# Designing an antibody Fv against an Acinetobacter DUF551 domain-containing protein

Target sequence: MFSNWIEIEDESPVDKGEVLLYLDDGTMGFGELIDCQTYIRMRFNGTSKALEYWNHKPTHWAYKPEPP

Starting Fv, numbered sequentially along each chain: VH: QVQLVQSGAEVKKPGASVKVSCKAFGYTFTTYFIHWVRQAPGQGLEWVGWINPKDGKTRYAQKFQGRVTMTRDTSISTAYMELSRLRSDDTAVYYCARGSRDPLIGPDSWGQGTMVTVSS VL: DIQMTQSPSSVSASVGDRVTIACQASQYVRKILNWYQQRPGKAPQLLIYKASRLESGVPSRFSGSGSGTDFTLTINSLQPEDFATYYCQQNYDLPLTFGGGTKLEIK

Predicted structure:
């Protein structure tokens, strides 16, 4: 069971680079808050897509797991 | 030391436009949002909108959509708010305020305010 | 839009008193709520963010609590400089919205 989630209210992922994000619609993936935290740059299938923060609000995050 | 310095008081007639400036000091202008918040005399605070100075993108409160334009000039670290078709209930102090790096924290550094009076 | 309701609209208290100000959101805002102090003729100043975190330089007599829709600001051992108007503000969803304010008057 993965249990390393940090609530965004408890500790901010701002300025931590790419992290694992859990969004308010249940979407999960690697991403980073960018452009004055207006956008979330998320990775999908090897590419990046910018999502507007206010439409896709993160609720939790985690540091990237170590590679196997 | 972070400081936001706004332009001076304005007196306008109904139907005119006003443009308020907000010059930033003591930090990298393009890495923080600028919010605009107004306060009518004796009243509470009302969010007008924000601008991202890096790319110029904006979001406005719905009641101002179509009447407000927020812009910036990154070469002089200055944000602007223009409000058109003024009416007497636009009389207020208009504040600019810097947003936080953490989007969950509200505006944390405020300008001194600019009084805009709309009267015939 | 998320409506923020503050109570009371004003309160009179003496130096040394404990004052509690309530703020209610019309919708769930998690803990993403700020408190501002505005002294007469001055710009607002951030006191508390994320419901309970003190902004740098804010005296420890200020505290905040709450989650979801119901929040409180508490001032323990009221000082003369605390005479001001206090606003809550939700930062969860756009447009950002403020409570109507609570004016704290010193007897």
């Amino acid at each position: 069971m993965f249990s390393n989630w940090i609530e965004i209210e408890d500790e901010s992922p701002v300025d931590k680079g790419e992290v694992l994000l859990y969004l308010d619609d249940g979407t999960m993936g690697f991403g980073e808050l960018i452009d004055c935290q207006t956008y979330i740059r998320m990775r999908f299938n090897g590419t990046s897509k910018a999502l507007e923060y206010w439409n896709h609000k993160p609720t939790h995050w985690a540091y990237k797991p170590e590679p196997p | 030391q972070v400081q936001l310095v706004q332009s001076g008081a304005e007196v306008k007639k109904p139907g005119a436009s006003v443009k308020v400036s907000c010059k930033a000091f003591g930090y990298t202008f393009t890495t923080y949002f600028i919010h605009w918040v107004r306060q009518a005399p004796g009243q509470g605070l009302e969010w007008v909108g924000w601008i991202n100075p890096k790319d110029g993108k904006t979001r406005y409160a719905q009641k101002f959509q179509g009447r407000v334009t927020m812009t910036r000039d990154t070469s002089i670290s200055t944000a602007y708010m223009e409000l058109s078709r003024l009416r007497s209930d636009d009389t207020a102090v208009y504040y600019c305020a810097r947003g936080s790096r953490d989007p969950l924290i509200g505006p944390d550094s405020w300008g001194q305010g600019t009084m805009v009076t709309v009267s015939s | 839009d998320i409506q923020m309701t503050q109570s009371p609209s004003s309160v009179s208290a003496s130096v040394g008193d404990r004052v509690t100000i309530a703020c209610q959101a019309s919708q769930y805002v998690r803990k993403i709520l700020n408190w501002y102090q505005q002294r007469p003729g001055k710009a607002p100043q951030l006191l508390i963010y994320k419901a309970s975190r003190l902004e740098s330089g804010v005296p420890s007599r200020f505290s905040g609590s709450g989650s979801g829709t119901d929040f409180t600001l508490t001032i323990n051992s009221l000082q003369p400089e605390d005479f001001a108007t206090y606003y809550c503000q939700q930062n969860y969803d756009l447009p950002l919205t403020f409570g109507g304010g609570t004016k704290l008057e010193i007897k």

All structures and effects on binding were computed, not measured.

## Light-chain loops and heavy-chain charges

Step 1 changed light-chain Ile32 to Asn and Asp93 to Thr. Ile32 had grazed target Glu9, and Asp93 had formed a salt bridge with target Lys57. Predicted binding was essentially unaltered, so the starting design remained the template, the best design so far. Thr93 lost the bridge, but light-chain Arg30 gained one with target Glu7 and light-chain Lys31 settled against target Glu9, which may have compensated.

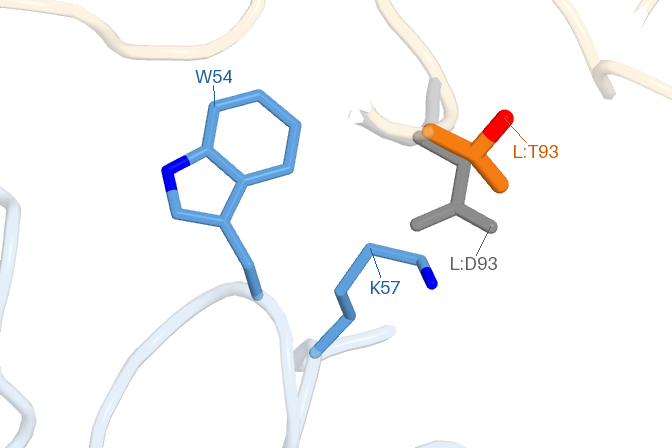
Light-chain Asp93 to Thr beside target Trp54 and Lys57, with the old side chain gray, the new one orange and target residues blue. In every panel, a dashed line is a polar contact in that particular model; some don't hold up in repeat predictions, and the text doesn't count them.

Step 2 changed heavy-chain Lys54, salt-bridged to target Asp35, and light-chain Lys31, at the fringe of target Glu9, both to Asn. Engagement with the target was predicted to fade. The complex could not be modelled reliably, though losing positive charges beside acidic residues was a plausible cause.

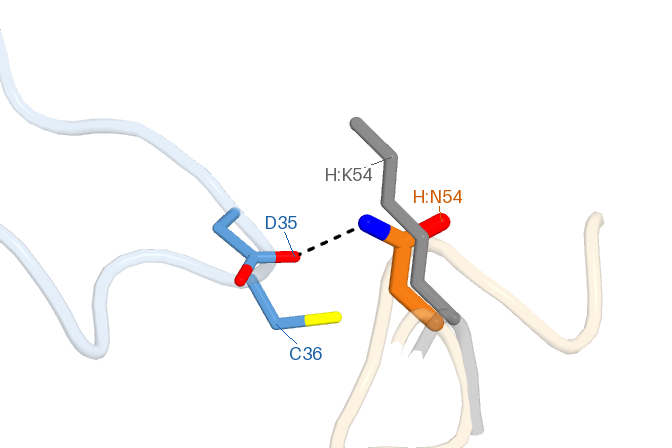
Heavy-chain Lys54 to Asn, with target Asp35 and Cys36.

Step 3 combined heavy-chain Asp55 to Asn and Arg101 to Lys with light-chain Arg30 to Tyr. Asp55 had sat near the like charge of target Asp35. Arg101 had bridged to target Asp15 and hydrogen-bonded through its backbone to target Gln37, while Arg30 had held target Glu9 and Thr59. The computed verdict was strongly destabilizing for binding. No dependable structure emerged; disturbing both well-connected arginines may have outweighed any relief of repulsion.

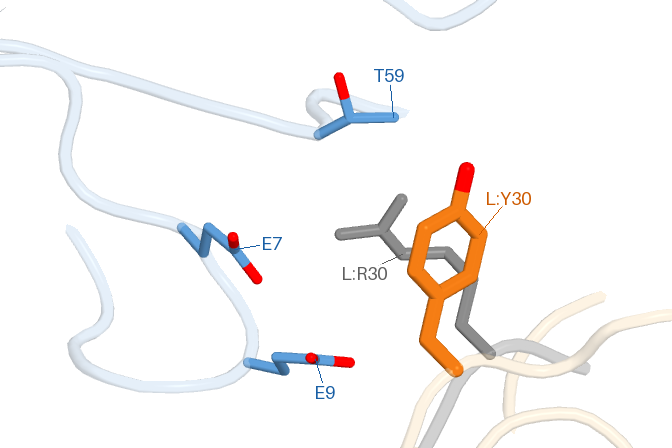
Light-chain Arg30 to Tyr, with target Glu7, Glu9 and Thr59.

## The CDR-H3 tip and CDR-H2

Step 4 changed heavy-chain Asp102 to Met, Pro103 to His and Leu104 to Val in CDR-H3. Asp102 had brushed target Ser12 and Val14, Pro103 had rested against target Gln37 and Tyr53, and Leu104 against target Ile8 and Glu9. The variant underperformed the template in prediction. Its placement was uncertain, but removing the rigid proline and shortening the leucine could have loosened the loop's fit.

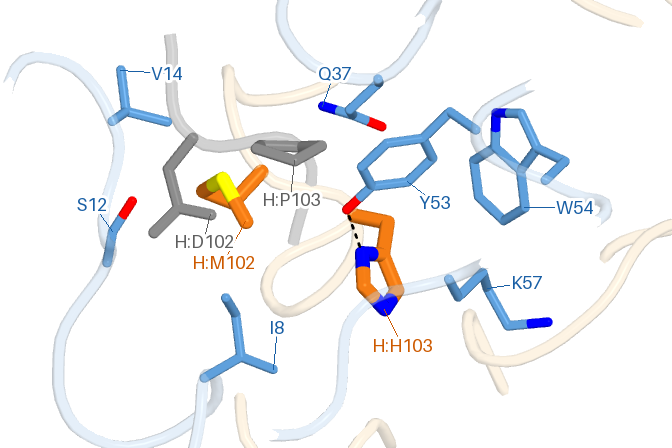
Heavy-chain Pro103 to His and Asp102 to Met, with target Ser12, Val14, Gln37 and Tyr53.

Step 5 changed heavy-chain Trp50 to Tyr, Asn52 to Ser and Asp55 to Asn in CDR-H2. Trp50 had skimmed target Thr38 and Trp54. Asn52 had contacted target Cys36 and hydrogen-bonded to target Thr38 and the backbone of target Asp35, the acid near Asp55. The mutations appeared beneficial to predicted binding and entered the template. Tyr50 fitted against target Thr38 and Trp54, hydrogen-bonding to the latter, and Asn55 removed the like-charge pairing. These gains probably outweighed the hydrogen bonds lost at position 52 and between heavy-chain Lys57 and target Tyr39.

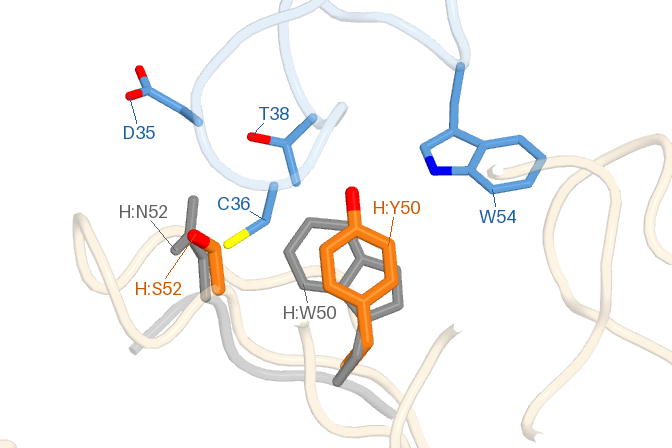
Heavy-chain Asn52 to Ser and Trp50 to Tyr, with target Asp35, Cys36, Thr38 and Trp54.

## Around the target's acidic N-terminal loop

Step 6 changed heavy-chain Asp102, which lay against target Ser12, to Glu, and light-chain Ile32, just reaching target Glu9, to His. The modelled interaction was greatly weakened. His32 gained a hydrogen bond to target Glu9, but Glu102 drew away from target Ser12. Heavy-chain Lys57 also lost a salt bridge with target Glu52, and heavy-chain Arg101 lost contact with target Val14, suggesting that a local gain had cost the wider fit.

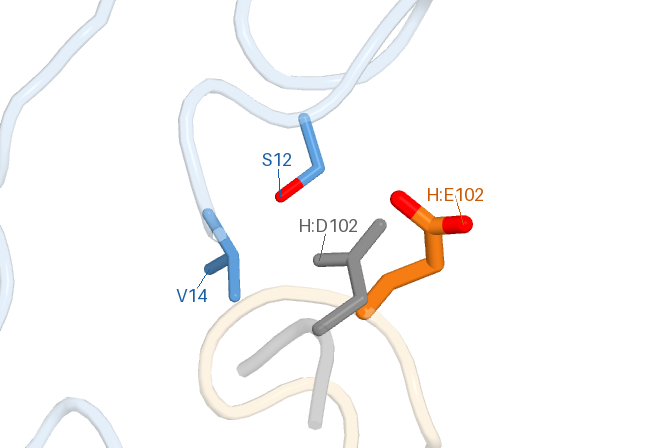
Heavy-chain Asp102 to Glu, with target Ser12 and Val14.

Step 7 combined heavy-chain Pro103 to Arg and Leu104 to Gly with light-chain Arg53 to Glu. The heavy-chain pair had covered target Gln37, Tyr53, Ile8 and Glu9, and Arg53 had bridged to target Asp10. In this binder, the mutations sharply reduced predicted binding. No reliable complex was obtained, but glycine offered no side chain for packing, and Glu53 would probably have repelled the acidic loop.

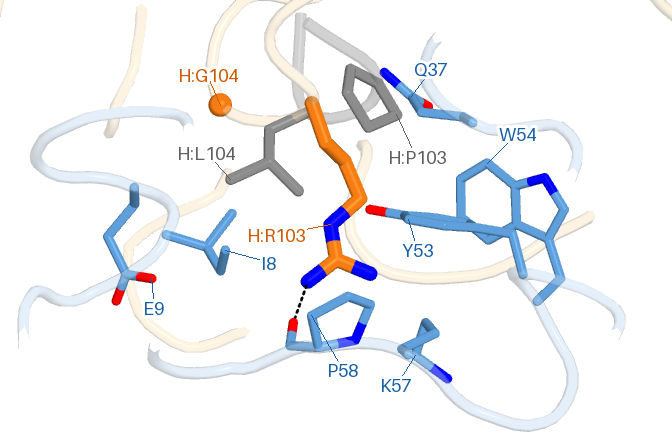
Heavy-chain Pro103 to Arg and Leu104 to Gly, with target Ile8, Glu9, Gln37 and Tyr53.

Step 8 changed heavy-chain Ser100 and Arg101 both to Thr, and light-chain Tyr92 to Gln. Ser100 had grazed target Gln37, Arg101 had engaged target Val14 and Asp15, and Tyr92 had leaned on target Lys57. Engagement was expected to fade markedly. Thr101 still met target Val14 and made a backbone hydrogen bond to target Gln37, but the salt bridge to target Asp15 was gone, and Gln92 scarcely reached target Lys57. Either loss could have contributed.

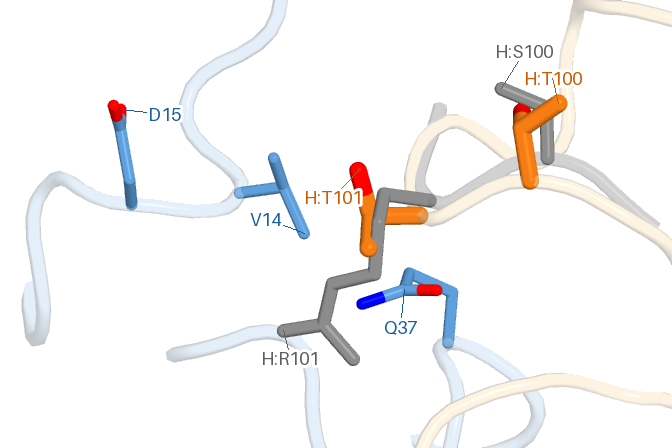
Heavy-chain Arg101 to Thr and Ser100 to Thr, with target Val14, Asp15 and Gln37.

## The surface from target Asp35 to Thr38

Step 9 changed heavy-chain Ser52, loosely adjoining target Asp35, Cys36 and Thr38, to Arg, and light-chain Arg53, the partner of target Asp10, to Ala. The pair was computed to be strongly destabilizing for binding. Without a trustworthy structure, crowding by Arg52 and the missing salt bridge remained only possible explanations.

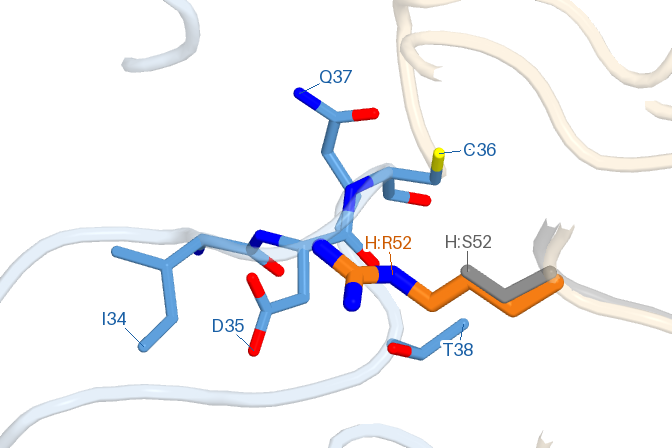
Heavy-chain Ser52 to Arg, laid onto the template's pose, with target Asp35, Cys36 and Thr38.

Step 10 changed heavy-chain Phe33 to Leu, Tyr50 back to Trp and Ser100 to Glu. Phe33, in CDR-H1, had rested on target Cys36, Tyr50 had engaged target Thr38 and Trp54, and Ser100 had brushed target Gln37. The variant outperformed the template in prediction and replaced it. Leu33 reached both target Cys36 and Thr38, perhaps fitting better than a rigid ring. Trp50 kept the packing without the hydrogen bond, Glu100 made no lasting contact, and light-chain Tyr92 left target Lys57, so the contacts explained the gain only partly.

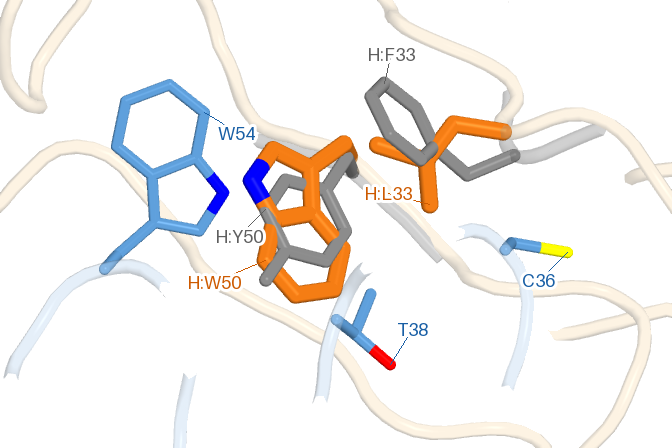
Heavy-chain Tyr50 to Trp and Phe33 to Leu, with target Cys36, Thr38 and Trp54.

Step 11 changed heavy-chain Trp50, lying against target Thr38 and Trp54, to Tyr, and heavy-chain Lys54, by then touching target Asp35 without a salt bridge, to Trp. The mutations appeared beneficial to modelled binding and were carried forward. Tyr50 regained its hydrogen bond to target Trp54. The new heavy-chain Trp54 both covered target Asp35 and hydrogen-bonded to it, as an indole can with its broad face and NH group. Either mutation could have supplied the gain.

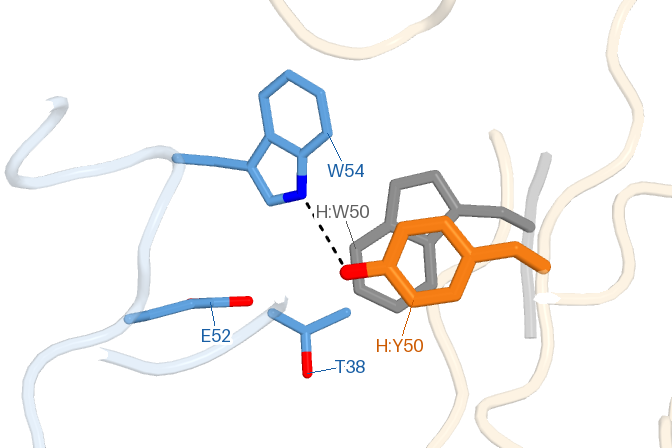
Heavy-chain Trp50 to Tyr, with target Thr38, Glu52 and Trp54.

Step 12 changed heavy-chain Thr31 to Leu, Trp54 to Lys and Asp102 to Ser. Thr31 had skimmed target Cys36 and Gln37, the tryptophan had held target Asp35, and Asp102 had met target Ser12. The predicted interaction was weakened. Leu31 stayed peripheral, Lys54 made only glancing contact and Ser102 had no steady partner, so lost contacts at positions 54 and 102 seemed the likelier causes.

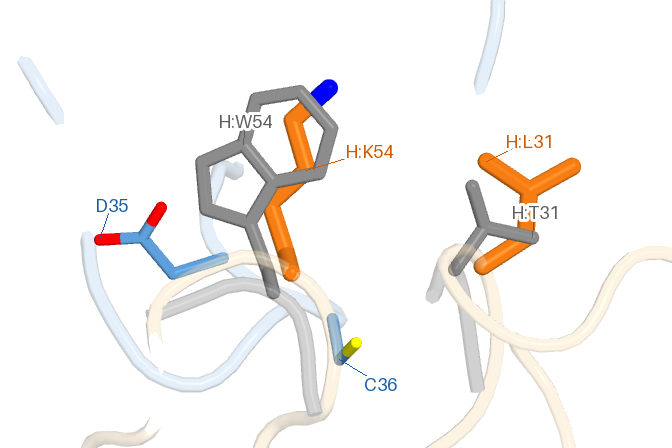
Heavy-chain Trp54 to Lys and Thr31 to Leu, with target Asp35 and Cys36.

Step 13 changed heavy-chain Leu33 to Phe, Trp54 to Lys and Pro107 to Leu. Leu33 had contacted target Cys36 and Thr38 and the tryptophan target Asp35, while Pro107 had no consistent target contact. The mutations greatly reduced computed binding. Phe33 traded target Thr38 for Gln37, Lys54 again hardly reached target Asp35, and heavy-chain Tyr50 and Ser52 lost packing. The patch seemed to loosen, and Leu107, still away from the target, may have altered the shape of CDR-H3.

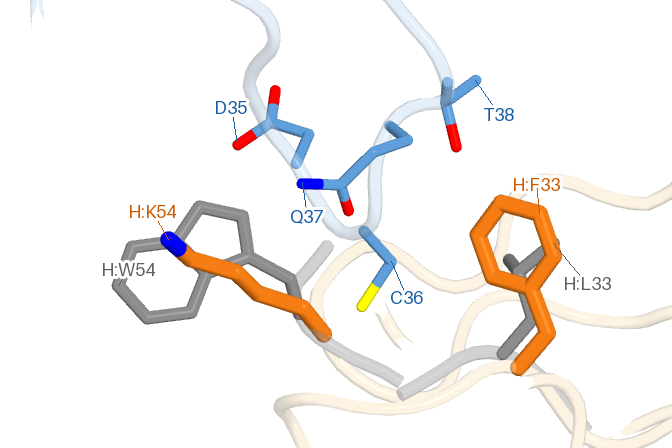
Heavy-chain Leu33 to Phe and Trp54 to Lys, with target Asp35, Cys36, Gln37 and Thr38.

Step 14 changed heavy-chain Ser52, then against target Cys36, to Asp, and heavy-chain Trp54, bonded to target Asp35, to Tyr. Predicted engagement faded steeply. Asp52 gained a hydrogen bond to target Thr38, but Tyr54 did not hold target Asp35, and heavy-chain Asn55 lost its hydrogen bond there. The added negative charge may have repelled that acid, and the phenol apparently could not stand in for the indole.

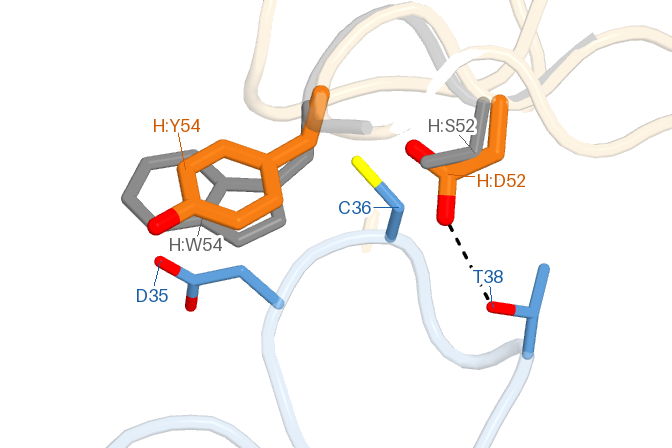
Heavy-chain Ser52 to Asp and Trp54 to Tyr, with target Asp35, Cys36 and Thr38.

## Packing near target Tyr53 and Trp54

Step 15 changed heavy-chain Leu33 to Asp, Tyr50 to Leu and Leu104 to Trp. Their target partners had been, respectively, Cys36 and Thr38, Thr38 and Trp54, and Ile8 and Glu9. The modelled verdict was strongly destabilizing for binding. Trp104 spread across target Ile8, Pro13, Leu33, Tyr53 and Pro58 and hydrogen-bonded to the tyrosine, but heavy-chain Asp33 and Leu50 nearly lost touch with the target. Extensive contact in one place apparently did not repay the losses in another.

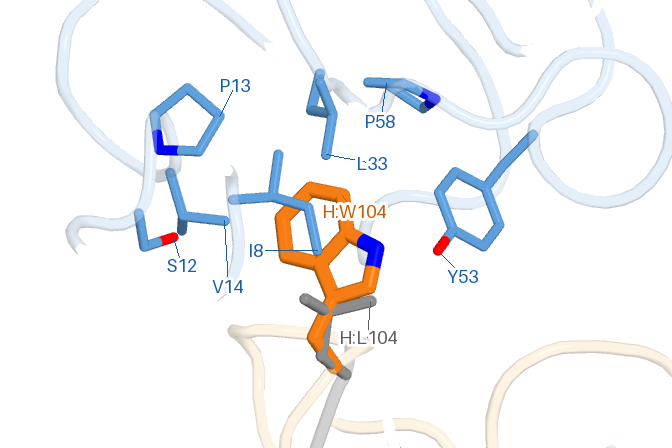
Heavy-chain Leu104 to Trp, with target Ile8, Pro13, Leu33, Tyr53 and Pro58.

Step 16 changed heavy-chain Leu33, against target Cys36 and Thr38, to Tyr, and heavy-chain Pro103, against target Leu33, Gln37 and Tyr53, to Ile. The variant was predicted to fall far below the template. Tyr33 kept the same partners, Ile103 exchanged target Leu33 for Thr38 and Trp54, and heavy-chain Ser52 left target Cys36. These contacts hardly explained so large a drop; extra bulk or lost loop rigidity may have mattered.

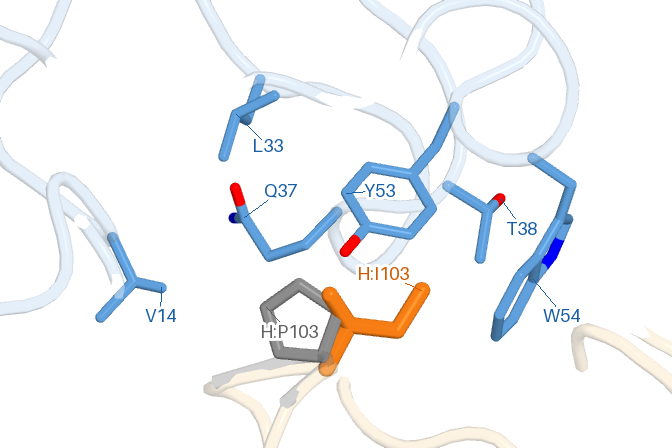
Heavy-chain Pro103 to Ile, with target Leu33, Gln37, Thr38, Tyr53 and Trp54.

## The whole interface

The template from step 11 was the best design, with a confidently modelled interface and far better predicted binding than the start. It carried heavy-chain Phe33 to Leu, Trp50 to Tyr, Asn52 to Ser, Lys54 to Trp, Asp55 to Asn and Ser100 to Glu, with the light chain unchanged.

Final sequence: VH: QVQLVQSGAEVKKPGASVKVSCKAFGYTFTTYLIHWVRQAPGQGLEWVGYISPWNGKTRYAQKFQGRVTMTRDTSISTAYMELSRLRSDDTAVYYCARGERDPLIGPDSWGQGTMVTVSS VL: DIQMTQSPSSVSASVGDRVTIACQASQYVRKILNWYQQRPGKAPQLLIYKASRLESGVPSRFSGSGSGTDFTLTINSLQPEDFATYYCQQNYDLPLTFGGGTKLEIK

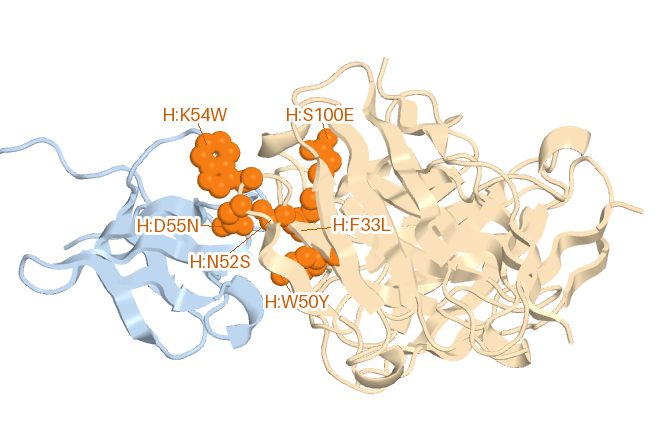
The final complex, with the target pale blue, the binder pale orange and side chains that differ from the start as orange spheres.

Because mutations always came in groups, preferences at single positions were inferences. Against target Asp35 to Thr38 and Trp54, the predictions favored an uncharged heavy-chain patch: aliphatic Leu33, an aromatic ring at position 50, small Ser52, and the hydrogen-bond donors Trp54 and Asn55. In CDR-H3 they favored keeping short, acidic Asp102 by target Ser12, rigid Pro103 by target Tyr53 and hydrophobic Leu104 by target Ile8.

Around this core they favored complementary charges: heavy-chain Arg59 and Arg101 for target Glu52 and Asp15, and light-chain Arg30 and Arg53 near target Glu9. Light-chain Asp93 seemed more replaceable. They disfavored combinations that removed interface arginines, put acids at heavy-chain positions 33 or 52, rebuilt the CDR-H3 tip, or added contacts at the expense of existing ones.